# Recognition of PqqD by an antibody Fv

A glutamine at the end of a helix in coenzyme PQQ synthesis protein D (PqqD), from Sphingomonadaceae, is met by both chains of a designed antibody Fv, each forming a hydrogen bond with it. All structures and binding changes described here are computed predictions, not experimental observations.

Target sequence: MIVRKQGDWLTASVGDEVLMMSADHGTYVGLNAVGARIWTLLDEIDDREDLCARLCEEFTVTPEVCAREVTMFLDALAAQGAIISEPSGGRSP

Starting Fv: VH: QVQLQESGPGLVKPSETLSLTCTVSGFTDDYADYHWVRQAPGKGLEWLGVIYASGMLAYNTPFTSRLTISVDTSKNQFSLKLSSVTAADTAVYYCARTYDSAIDHWGQGTLVTVSS VL: EIVLTQSPDFQSVTPKEKVTITCRASQSVSDKLHWYQQKPDQSPKLLIKHASTLVSGIPSRFSGSGSGTDFTLTINSLEAEDAATYYCQQSKLSPLTFGQGTKLEIK

Here is the predicted structure of the unmutated complex.
């Protein structure tokens, strides 16, 4: 699953959190430390499984917990129109 | 079953801060999102913001400078603070729960009146 | 934001008649449209989710249809207890938005 950023978001870092605003979507979004890290990593990583692997290492959590947390954050970002998901074109784990 | 209960002062003076708490009780899994929605007397429903299961927050843009949503997980509560209120903020305030995109549970609602 | 426009705003209806309420979105919401019933002095109650899925416990006289921009809520044989205000709501794009409401009264 390929994930990439979408939309024109103005962002500001406040400590380890991120504040995001888009005039196009009419909402103001706050990301906690985990969400902010996911947002930053999306500039480097576009494969959902690779993203989970990186976060699992950084936060020292089980793969099951990591996958759940990543899924919840990606779903929330998609609900805000901040990301889009595409099939990875036959890539296998 | 999941139940939502709003609490807080029903009367707030202009320019002050409206503060409400939603207490979540009953069985919950950790995958639900929680919202604040309001309804001015005789008017429709207006979405204010959400706390996602992930911990991500989102606010409707007109309220960005005035609205804060926060969570106290130790008490199964989430809260609303709306600063600098005017008569236009008089409404019934609902907390609400979404699971699978639809609002499947609503609190009973609490009327907050902004008056001198 | 996505604007939802309901029609009609108000309808006075006779029991046993079929009632149709429409909701038109300003852009596609796919099937991310939900219907709520609100009786006076009560909280809204979910009737239909994802355009056409009847929620458990809701009478089968209620049904929903449509996708994209045009949606319909149907009450096939109106009962007196169905007098209420009905709202559509989209969850495709934040901010979440509601239609202006349709008030049904009994003649």
């Amino acid at each position: 699953m390929i994930v990439r950023k979408q939309g024109d978001w103005l962002t500001a870092s406040v400590g380890d959190e991120v504040l995001m605003m888009s005039a196009d979507h009419g909402t103001y979004v706050g990301l906690n430390a985990v969400g902010a890290r996911i947002w930053t990593l999306l500039d480097e990583i576009d494969d959902r499984e690779d993203l989970c692997a990186r976060l699992c290492e950084e936060f020292t959590v089980t793969p099951e917990v990591c996958a759940r947390e990543v899924t919840m954050f990606l779903d929330a970002l998609a609900a805000q129109g901040a990301i889009i998901s595409e099939p990875s074109g036959g890539r296998s784990p | 079953q999941v139940q939502l209960q709003e609490s807080g002062p029903g009367l707030v003076k202009p320019s002050e801060t409206l503060s409400l708490t939603c207490t979540v009780s009953g069985f919950t899994d950790d995958y639900a999102d929680y919202h604040w929605v309001r309804q001015a007397p005789g008017k429709g429903l207006e979405w204010l913001g959400v706390i996602y299961a992930s911990g991500m927050l989102a606010y409707n843009t007109p309220f960005t400078s005035r609205l804060t949503i926060s969570v106290d997980t130790s008490k199964n509560q989430f809260s609303l603070k709306l600063s600098s209120v005017t008569a236009a903020d008089t409404a019934v305030y609902y907390c609400a729960r979404t699971y699978d995109s639809a609002i499947d549970h609503w609190g009973q609602g609490t009327l907050v009146t902004v008056s001198s | 934001e996505i604007v939802l426009t309901q029609s009609p705003d108000f309808q006075s209806v006779t029991p046993k008649e079929k009632v149709t309420i429409t909701c038109r979105a300003s852009q596609s919401v796919s099937d991310k449209l939900h219907w709520y019933q609100q009786k006076p002095d009560q909280s809204p109650k979910l009737l239909i989710k994802h355009a056409s899925t009847l929620v458990s416990g809701i009478p089968s006289r209620f049904s929903g249809s449509g996708s994209g921009t045009d949606f319909t809520l149907t009450i096939n044989s109106l009962e007196a207890e169905d007098a209420a205000t009905y709202y559509c709501q989209q969850s495709k794009l934040s901010p979440l938005t509601f239609g202006q409401g349709t008030k049904l009264e009994i003649k």

With each chain numbered sequentially, rather than by an antibody convention, that glutamine is target Q80, and its partners are heavy-chain Y52 and light-chain S94. The heavy-chain CDR-H2 loop lies along a neighbouring strand, its L57 and Y59 pairing backbone to backbone with target G30 and Y28. Between strand and helix, heavy-chain M56 rests against target V29, L31, A76, L77 and Q80.

Each mutant is made from, and compared with, the best design so far, called the incumbent.

## Heavy-chain Y59V and light-chain P95L

The change is heavy-chain Y59V with light-chain P95L, and the predicted effect is a looser hold on the target. Heavy-chain V59 keeps the backbone bond and packing with target Y28, while light-chain L95, in CDR-L3, meets target G26 and T27 as proline does. These unchanged contacts leave the loss unexplained. The starting design remains the incumbent.

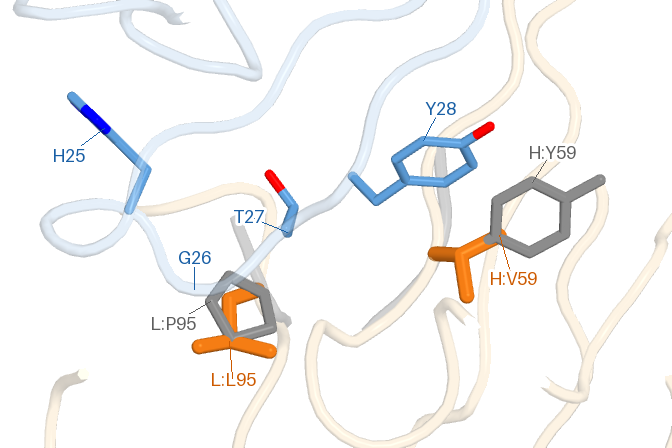
Heavy-chain Y59V and light-chain P95L, with old side chains in gray, new ones in orange, and target H25, G26, T27 and Y28 in blue. Here and below, any dashes link polar atoms that lie close in one sampled model; only those that persist from model to model count as bonds in the text.

## Heavy-chain G55N/M56Y

Carrying heavy-chain G55N/M56Y, the modelled complex appears far less stable than the incumbent. Heavy-chain G55 only grazes target N32, whereas M56 occupies the largely hydrophobic pocket between strand and helix. The mutant cannot be placed reliably, so its contacts are unknown. A rigid tyrosine ring may fit poorly where flexible methionine lies, though asparagine could also contribute.

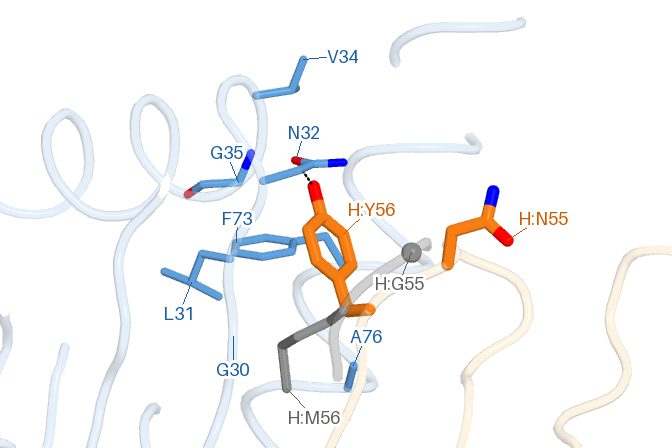
Heavy-chain G55N/M56Y with target G30, L31, N32, F73 and A76.

## Heavy-chain D30L/M56I

Predicted binding deteriorates after heavy-chain D30L/M56I. Heavy-chain D30, in CDR-H1, lies at the fringe of target R68 and M72, and leucine removes a negative charge near that arginine. Isoleucine keeps position 56 hydrophobic but branches close to the backbone. Either might matter, but no dependable arrangement of the complex emerges to distinguish them.

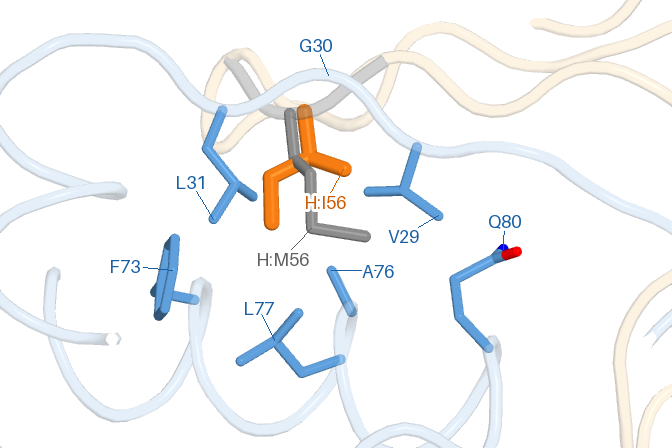
Heavy-chain M56I among target V29, L31, F73, A76, L77 and Q80.

## Heavy-chain D30F/S54R

Heavy-chain D30F/S54R makes computed binding much weaker. In the incumbent, the small heavy-chain S54 sits against target M72 and F73, with D30 at the periphery. The mutant's position is uncertain, but a long, charged arginine plausibly suits this nonpolar stretch of helix badly. The phenylalanine's share cannot be separated.

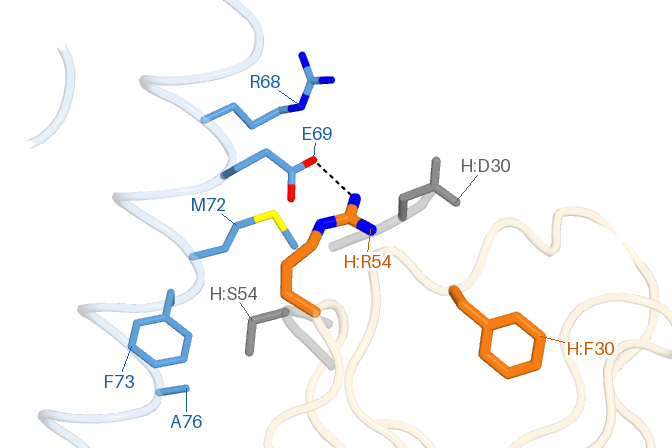
Heavy-chain D30F/S54R beside target R68, E69, M72, F73 and A76.

## Heavy-chain M56N/L57Q

Against the incumbent, the heavy-chain M56N/L57Q mutant is expected to be much the weaker binder. It has no trustworthy binding geometry. Heavy-chain L57 bonds to target G30 through its backbone, which glutamine could also do. Suspicion therefore leans toward asparagine, whose polar amide would be costly to bury against target V29, L31 and L77.

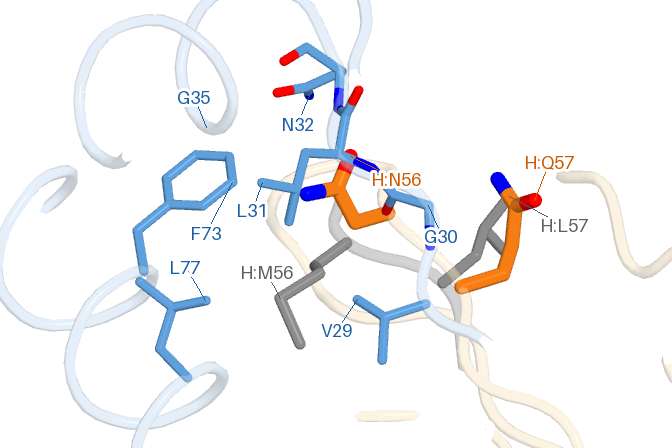
Heavy-chain M56N/L57Q laid onto the earlier design's pose, near target V29, G30, L31 and L77.

## Heavy-chain S54Y/A58K

With heavy-chain S54Y/A58K, the predicted hold on the target is far looser. Both original side chains are small and closely apposed to the helix, serine at target M72 and F73, alanine at target Q80. Crowding by the larger replacements is a reasonable inference, although the mutant cannot be positioned well enough to show it.

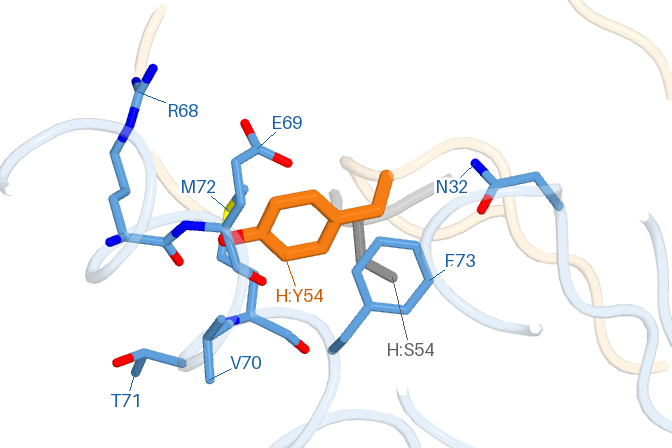
Heavy-chain S54Y superimposed on the earlier design's pose, with target N32, E69, M72 and F73.

## Heavy-chain L57K/Y59M

The modelled complex carrying heavy-chain L57K/Y59M appears more stable than the incumbent. Both backbone bonds to target G30 and Y28 persist, and methionine takes over the packing against Y28. Elsewhere, heavy-chain Y52 loses contact with target A79. Lysine may suit an exposed strand edge better than leucine, but the contacts do not explain the gain. Both substitutions are carried forward.

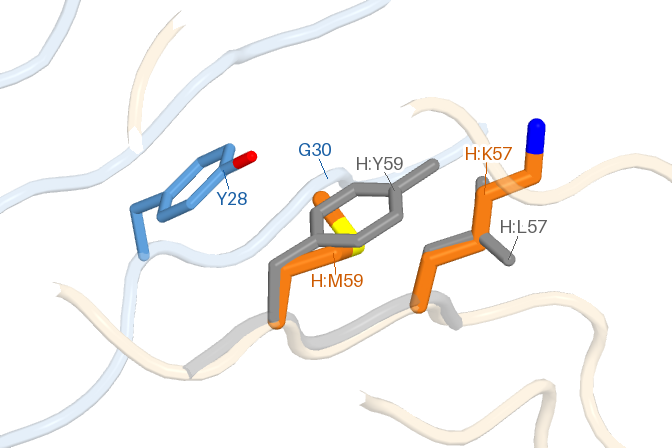
Heavy-chain L57K/Y59M opposite target Y28 and G30.

## Heavy-chain M56I/M59Y

After heavy-chain M56I/M59Y, computed binding declines. The incumbent's heavy-chain M56 touches target V29, L31, F73, A76, L77 and Q80; isoleucine misses V29 and Q80, perhaps because of its shape. The restored tyrosine keeps the contacts with target Y28. Heavy-chain Y52 and A58 gain packing on the helix, but light-chain S94 loses its backbone bond to target A79. Neither substitution can be blamed alone.

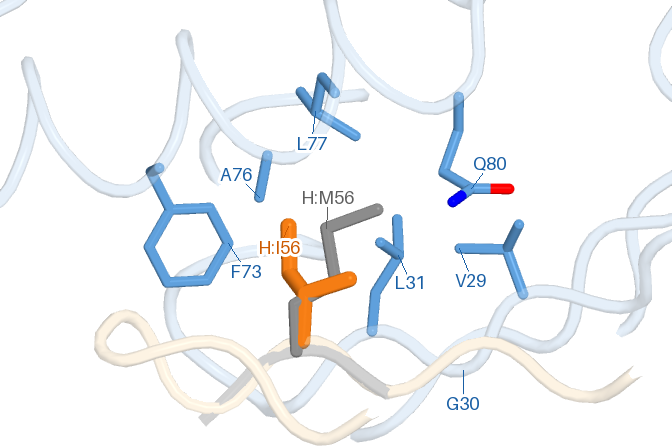
Heavy-chain M56I facing target V29, L31, F73, A76, L77 and Q80.

## Heavy-chain M56L/M59Y

Heavy-chain M56L/M59Y makes predicted binding weaker. Leucine retains all of methionine's pocket contacts except target Q80. Tyrosine keeps the backbone bond to target Y28 but does not pack against it, and a new salt bridge from heavy-chain K57 to target E17 does not rescue the mutant. Because the preceding mutant shares M59Y, a preference for methionine at heavy-chain position 59 is plausible, though unproven.

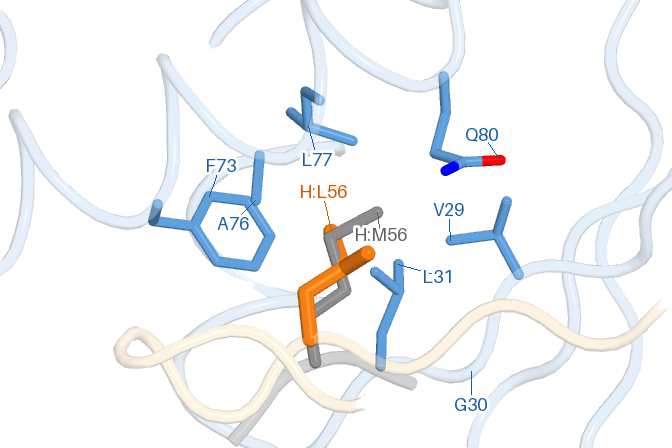
Heavy-chain M56L with target V29, L31, F73, A76, L77 and Q80.

## Heavy-chain K57H/M59F

Compared with the incumbent, the heavy-chain K57H/M59F mutant is predicted to be a far weaker binder. The backbone pairing survives and histidine adds packing on target G30, while heavy-chain Y52 reaches target A79 and light-chain L93 reaches target H25. However, phenylalanine lacks methionine's packing on target Y28, and the lysine charge is gone. These losses may outweigh the added contacts.

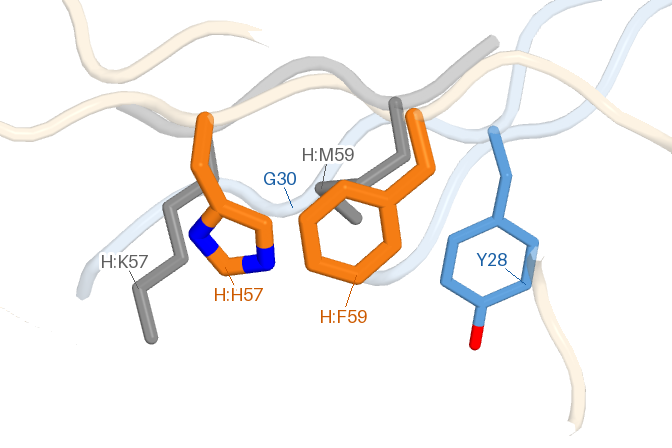
Heavy-chain K57H/M59F alongside target Y28 and G30.

## Heavy-chain G55A and light-chain L93Y

The change is heavy-chain G55A with light-chain L93Y, and the computed hold is tighter. Alanine, like glycine, only brushes target G30 and N32. Tyrosine gives up leucine's contact with target Q80 and finds no lasting replacement.

The benefit may therefore be indirect, perhaps through alanine restricting the loop's flexibility. Heavy-chain K57 gains the salt bridge to target E17, and heavy-chain Y52 and A58 settle against target A79 and Q80, although backbone bonds from heavy-chain S54 to target N32 and light-chain S94 to target A79 disappear. Both substitutions enter the incumbent.

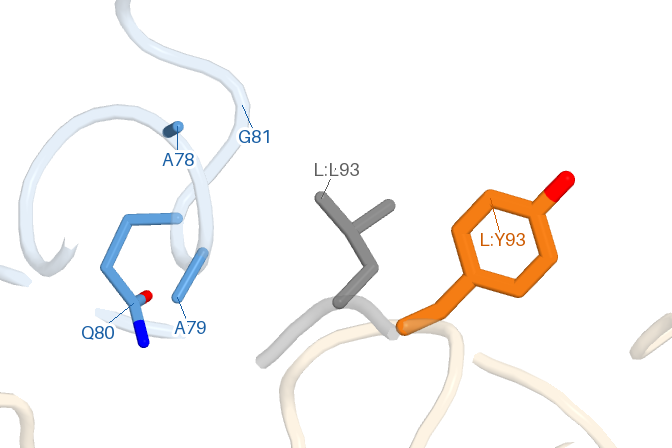
Light-chain L93Y near target A78, A79, Q80 and G81.

## Heavy-chain A53G and light-chain S94T

Carrying heavy-chain A53G and light-chain S94T, the complex is modelled as far less stable than the incumbent. Threonine preserves the hydrogen bond to target Q80 and adds packing, while glycine loses a faint contact with target M72. CDR-H2 seems to shift: its residues 54 and 55 form backbone bonds with target N32 and its A55 meets target F73, but its S54 leaves target M72 and F73 and its Y52 leaves target A79. A more flexible loop could account for this.

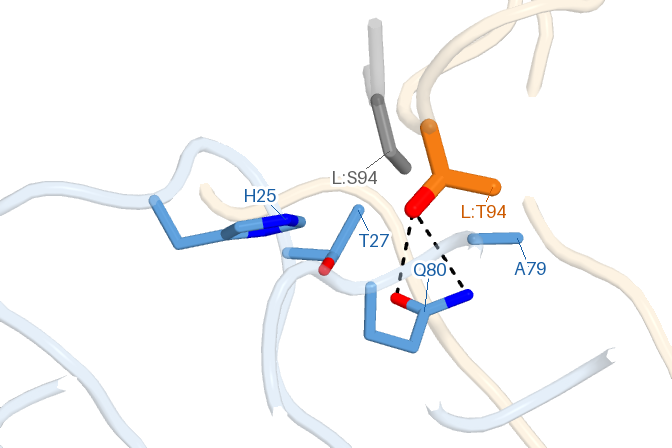
Light-chain S94T with target H25, T27, A79 and Q80.

## Heavy-chain M56L and light-chain Y93L

Predicted binding improves after heavy-chain M56L with light-chain Y93L. Heavy-chain L56 lets go of target Q80 but retains V29, L31, F73, A76 and L77, all nonpolar partners suited to leucine. The restored light-chain L93 skims target A78, A79 and G81, and light-chain S94 recovers its backbone bond to A79, while heavy-chain Y52 and A58 lose some helix packing. Either substitution could supply the gain, and both are kept.

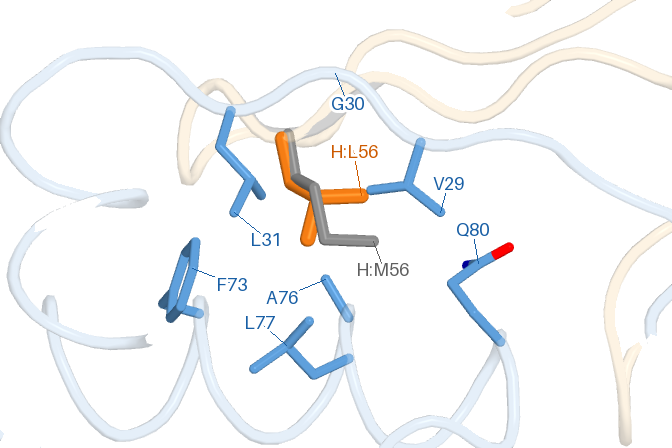
Heavy-chain M56L amid target V29, L31, F73, A76, L77 and Q80.

## Heavy-chain A55Y and light-chain S94L

Heavy-chain A55Y with light-chain S94L makes expected binding much weaker. No reliable complex is obtained, so the explanation rests on chemistry. Leucine lacks the hydroxyl that serine can offer target Q80, and tyrosine may be too large for alanine's place beside target G30 and N32.

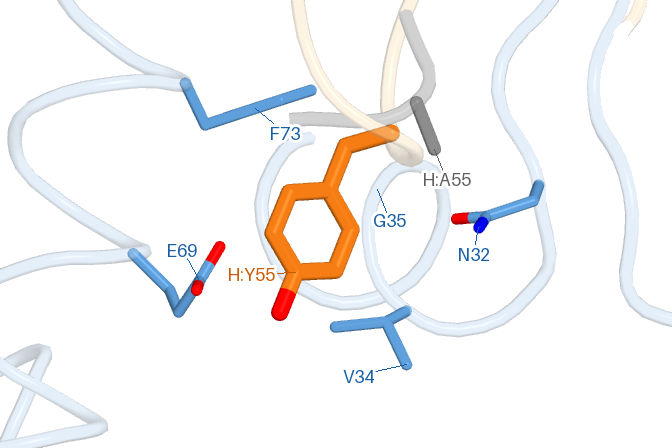
Heavy-chain A55Y near target N32, V34, G35, E69 and F73.

## Heavy-chain Y52W/A58Y

Relative to the incumbent, the heavy-chain Y52W/A58Y mutant is computed to bind far more weakly. Heavy-chain Y52 ordinarily lies on target A76 and hydrogen-bonds to Q80, while heavy-chain A58 lightly borders Q80 and the target strand. Enlarging both may overfill the space around the glutamine, though the mutant's placement is unresolved.

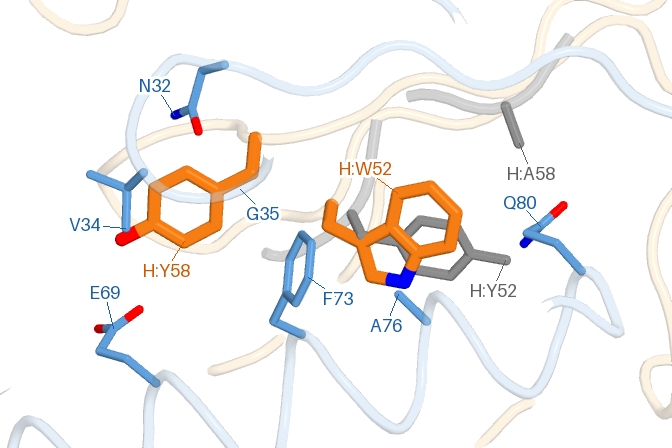
Heavy-chain Y52W/A58Y laid onto the earlier design's pose, with target N32, F73, A76 and Q80.

## Heavy-chain S54R and light-chain K92R

With heavy-chain S54R and light-chain K92R, the modelled hold is much looser. Light-chain residue 92 stays marginal to target A79. Heavy-chain R54 abandons serine's packing on target M72 and F73 and forms a backbone bond to target N32, while heavy-chain A55 and K57 pick up contacts. The resemblance to the mutant containing heavy-chain A53G suggests that displacing position 54 from the helix is costly.

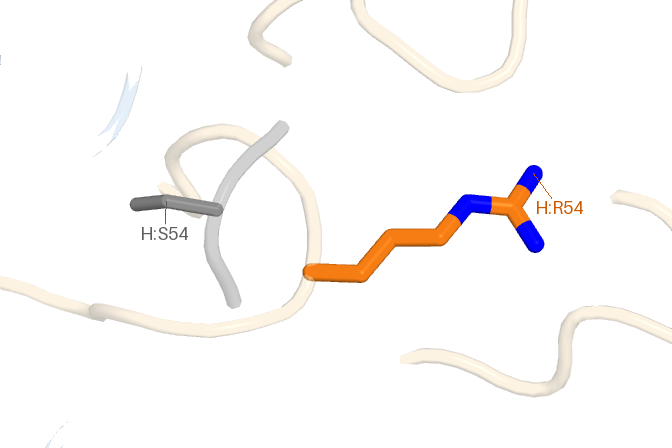
Heavy-chain S54R with the old binder laid onto the new pose, and no target residue near enough to be drawn.

## Heavy-chain S54L/L56Y

The complex carrying heavy-chain S54L/L56Y is predicted to be far less stable than the incumbent. Its geometry is too uncertain to yield contacts. Both original residues touch target F73, so both substitutions add bulk to the same region. Leucine is chemically compatible with that nonpolar surface, which hints that size matters here as well as polarity.

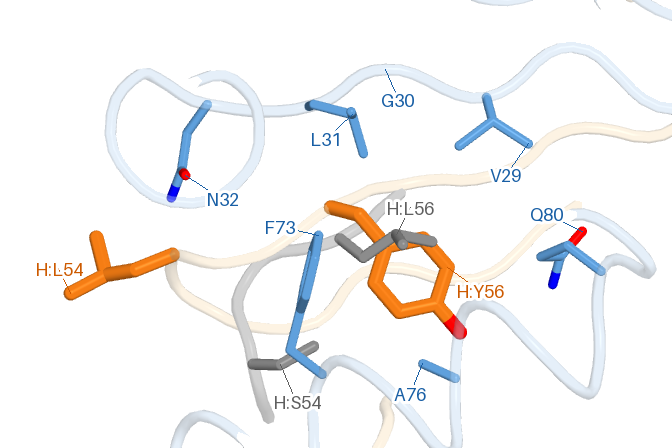
Heavy-chain S54L/L56Y beside target V29, L31, N32, F73 and A76.

## Heavy-chain Y31L/Y52F

Computed binding remains comparable after heavy-chain Y31L/Y52F. Heavy-chain Y31, in CDR-H1, hydrogen-bonds to target R68 and lies against R68 and M72; leucine merely grazes M72. Phenylalanine keeps the packing on target A76 but loses the bond to Q80. These hydrogen bonds may offer little advantage over bonds to water, or the substitutions may offset each other. The incumbent stays.

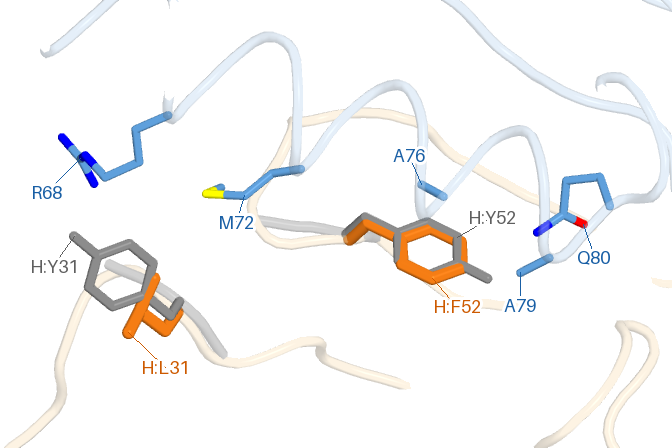
Heavy-chain Y31L/Y52F with target R68, M72, A76, A79 and Q80.

## The resulting design: heavy-chain G55A/M56L/L57K/Y59M

The best design overall carries heavy-chain G55A/M56L/L57K/Y59M, with the light chain back at its starting sequence. It is predicted to bind far better than the starting Fv, and its interface is modelled with confidence.

Final Fv: VH: QVQLQESGPGLVKPSETLSLTCTVSGFTDDYADYHWVRQAPGKGLEWLGVIYASALKAMNTPFTSRLTISVDTSKNQFSLKLSSVTAADTAVYYCARTYDSAIDHWGQGTLVTVSS VL: EIVLTQSPDFQSVTPKEKVTITCRASQSVSDKLHWYQQKPDQSPKLLIKHASTLVSGIPSRFSGSGSGTDFTLTINSLEAEDAATYYCQQSKLSPLTFGQGTKLEIK

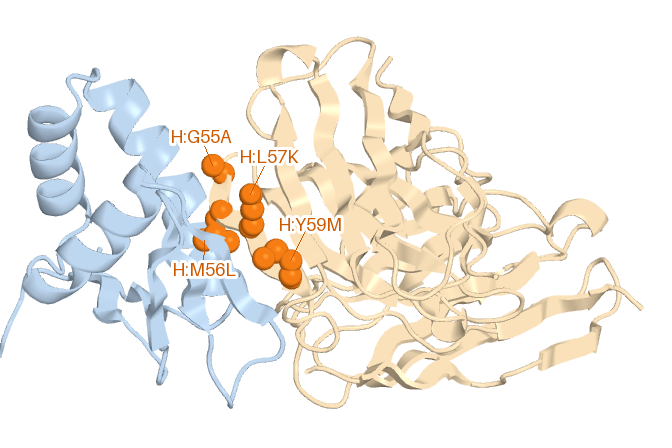
The final complex, with the target in pale blue, the binder in pale orange and side chains that differ from the start as orange spheres.

## What PqqD asks of a binder

The predictions favor a CDR-H2 that pairs with the target strand while filling the hydrophobic pocket beside it. Since substitutions arrive in pairs, individual preferences remain inferences. Heavy-chain position 56 suits a nonpolar, nonaromatic side chain, leucine in the best combination, against target V29, L31, F73, A76 and L77. Heavy-chain positions 57 and 59 supply the backbone pairing, with lysine able to reach target E17 and methionine lying against target Y28.

Around this core, the favored designs keep heavy-chain positions 53, 54, 55 and 58 small, with serine at 54 and alanine at the others. Light-chain S94 bonds to target A79 and Q80, while light-chain P95 and heavy-chain framework residues, including W47, T61 and T64, cover target G26 to Y28. The tyrosine hydrogen bonds at heavy-chain positions 31 and 52 appear more negotiable.

The predictions argue against bulk at heavy-chain positions 54, 55 and 58, glycine at 53, and tyrosine, asparagine or isoleucine at 56. They also disfavor contacts gained at the expense of packing on target Y28, M72 and F73.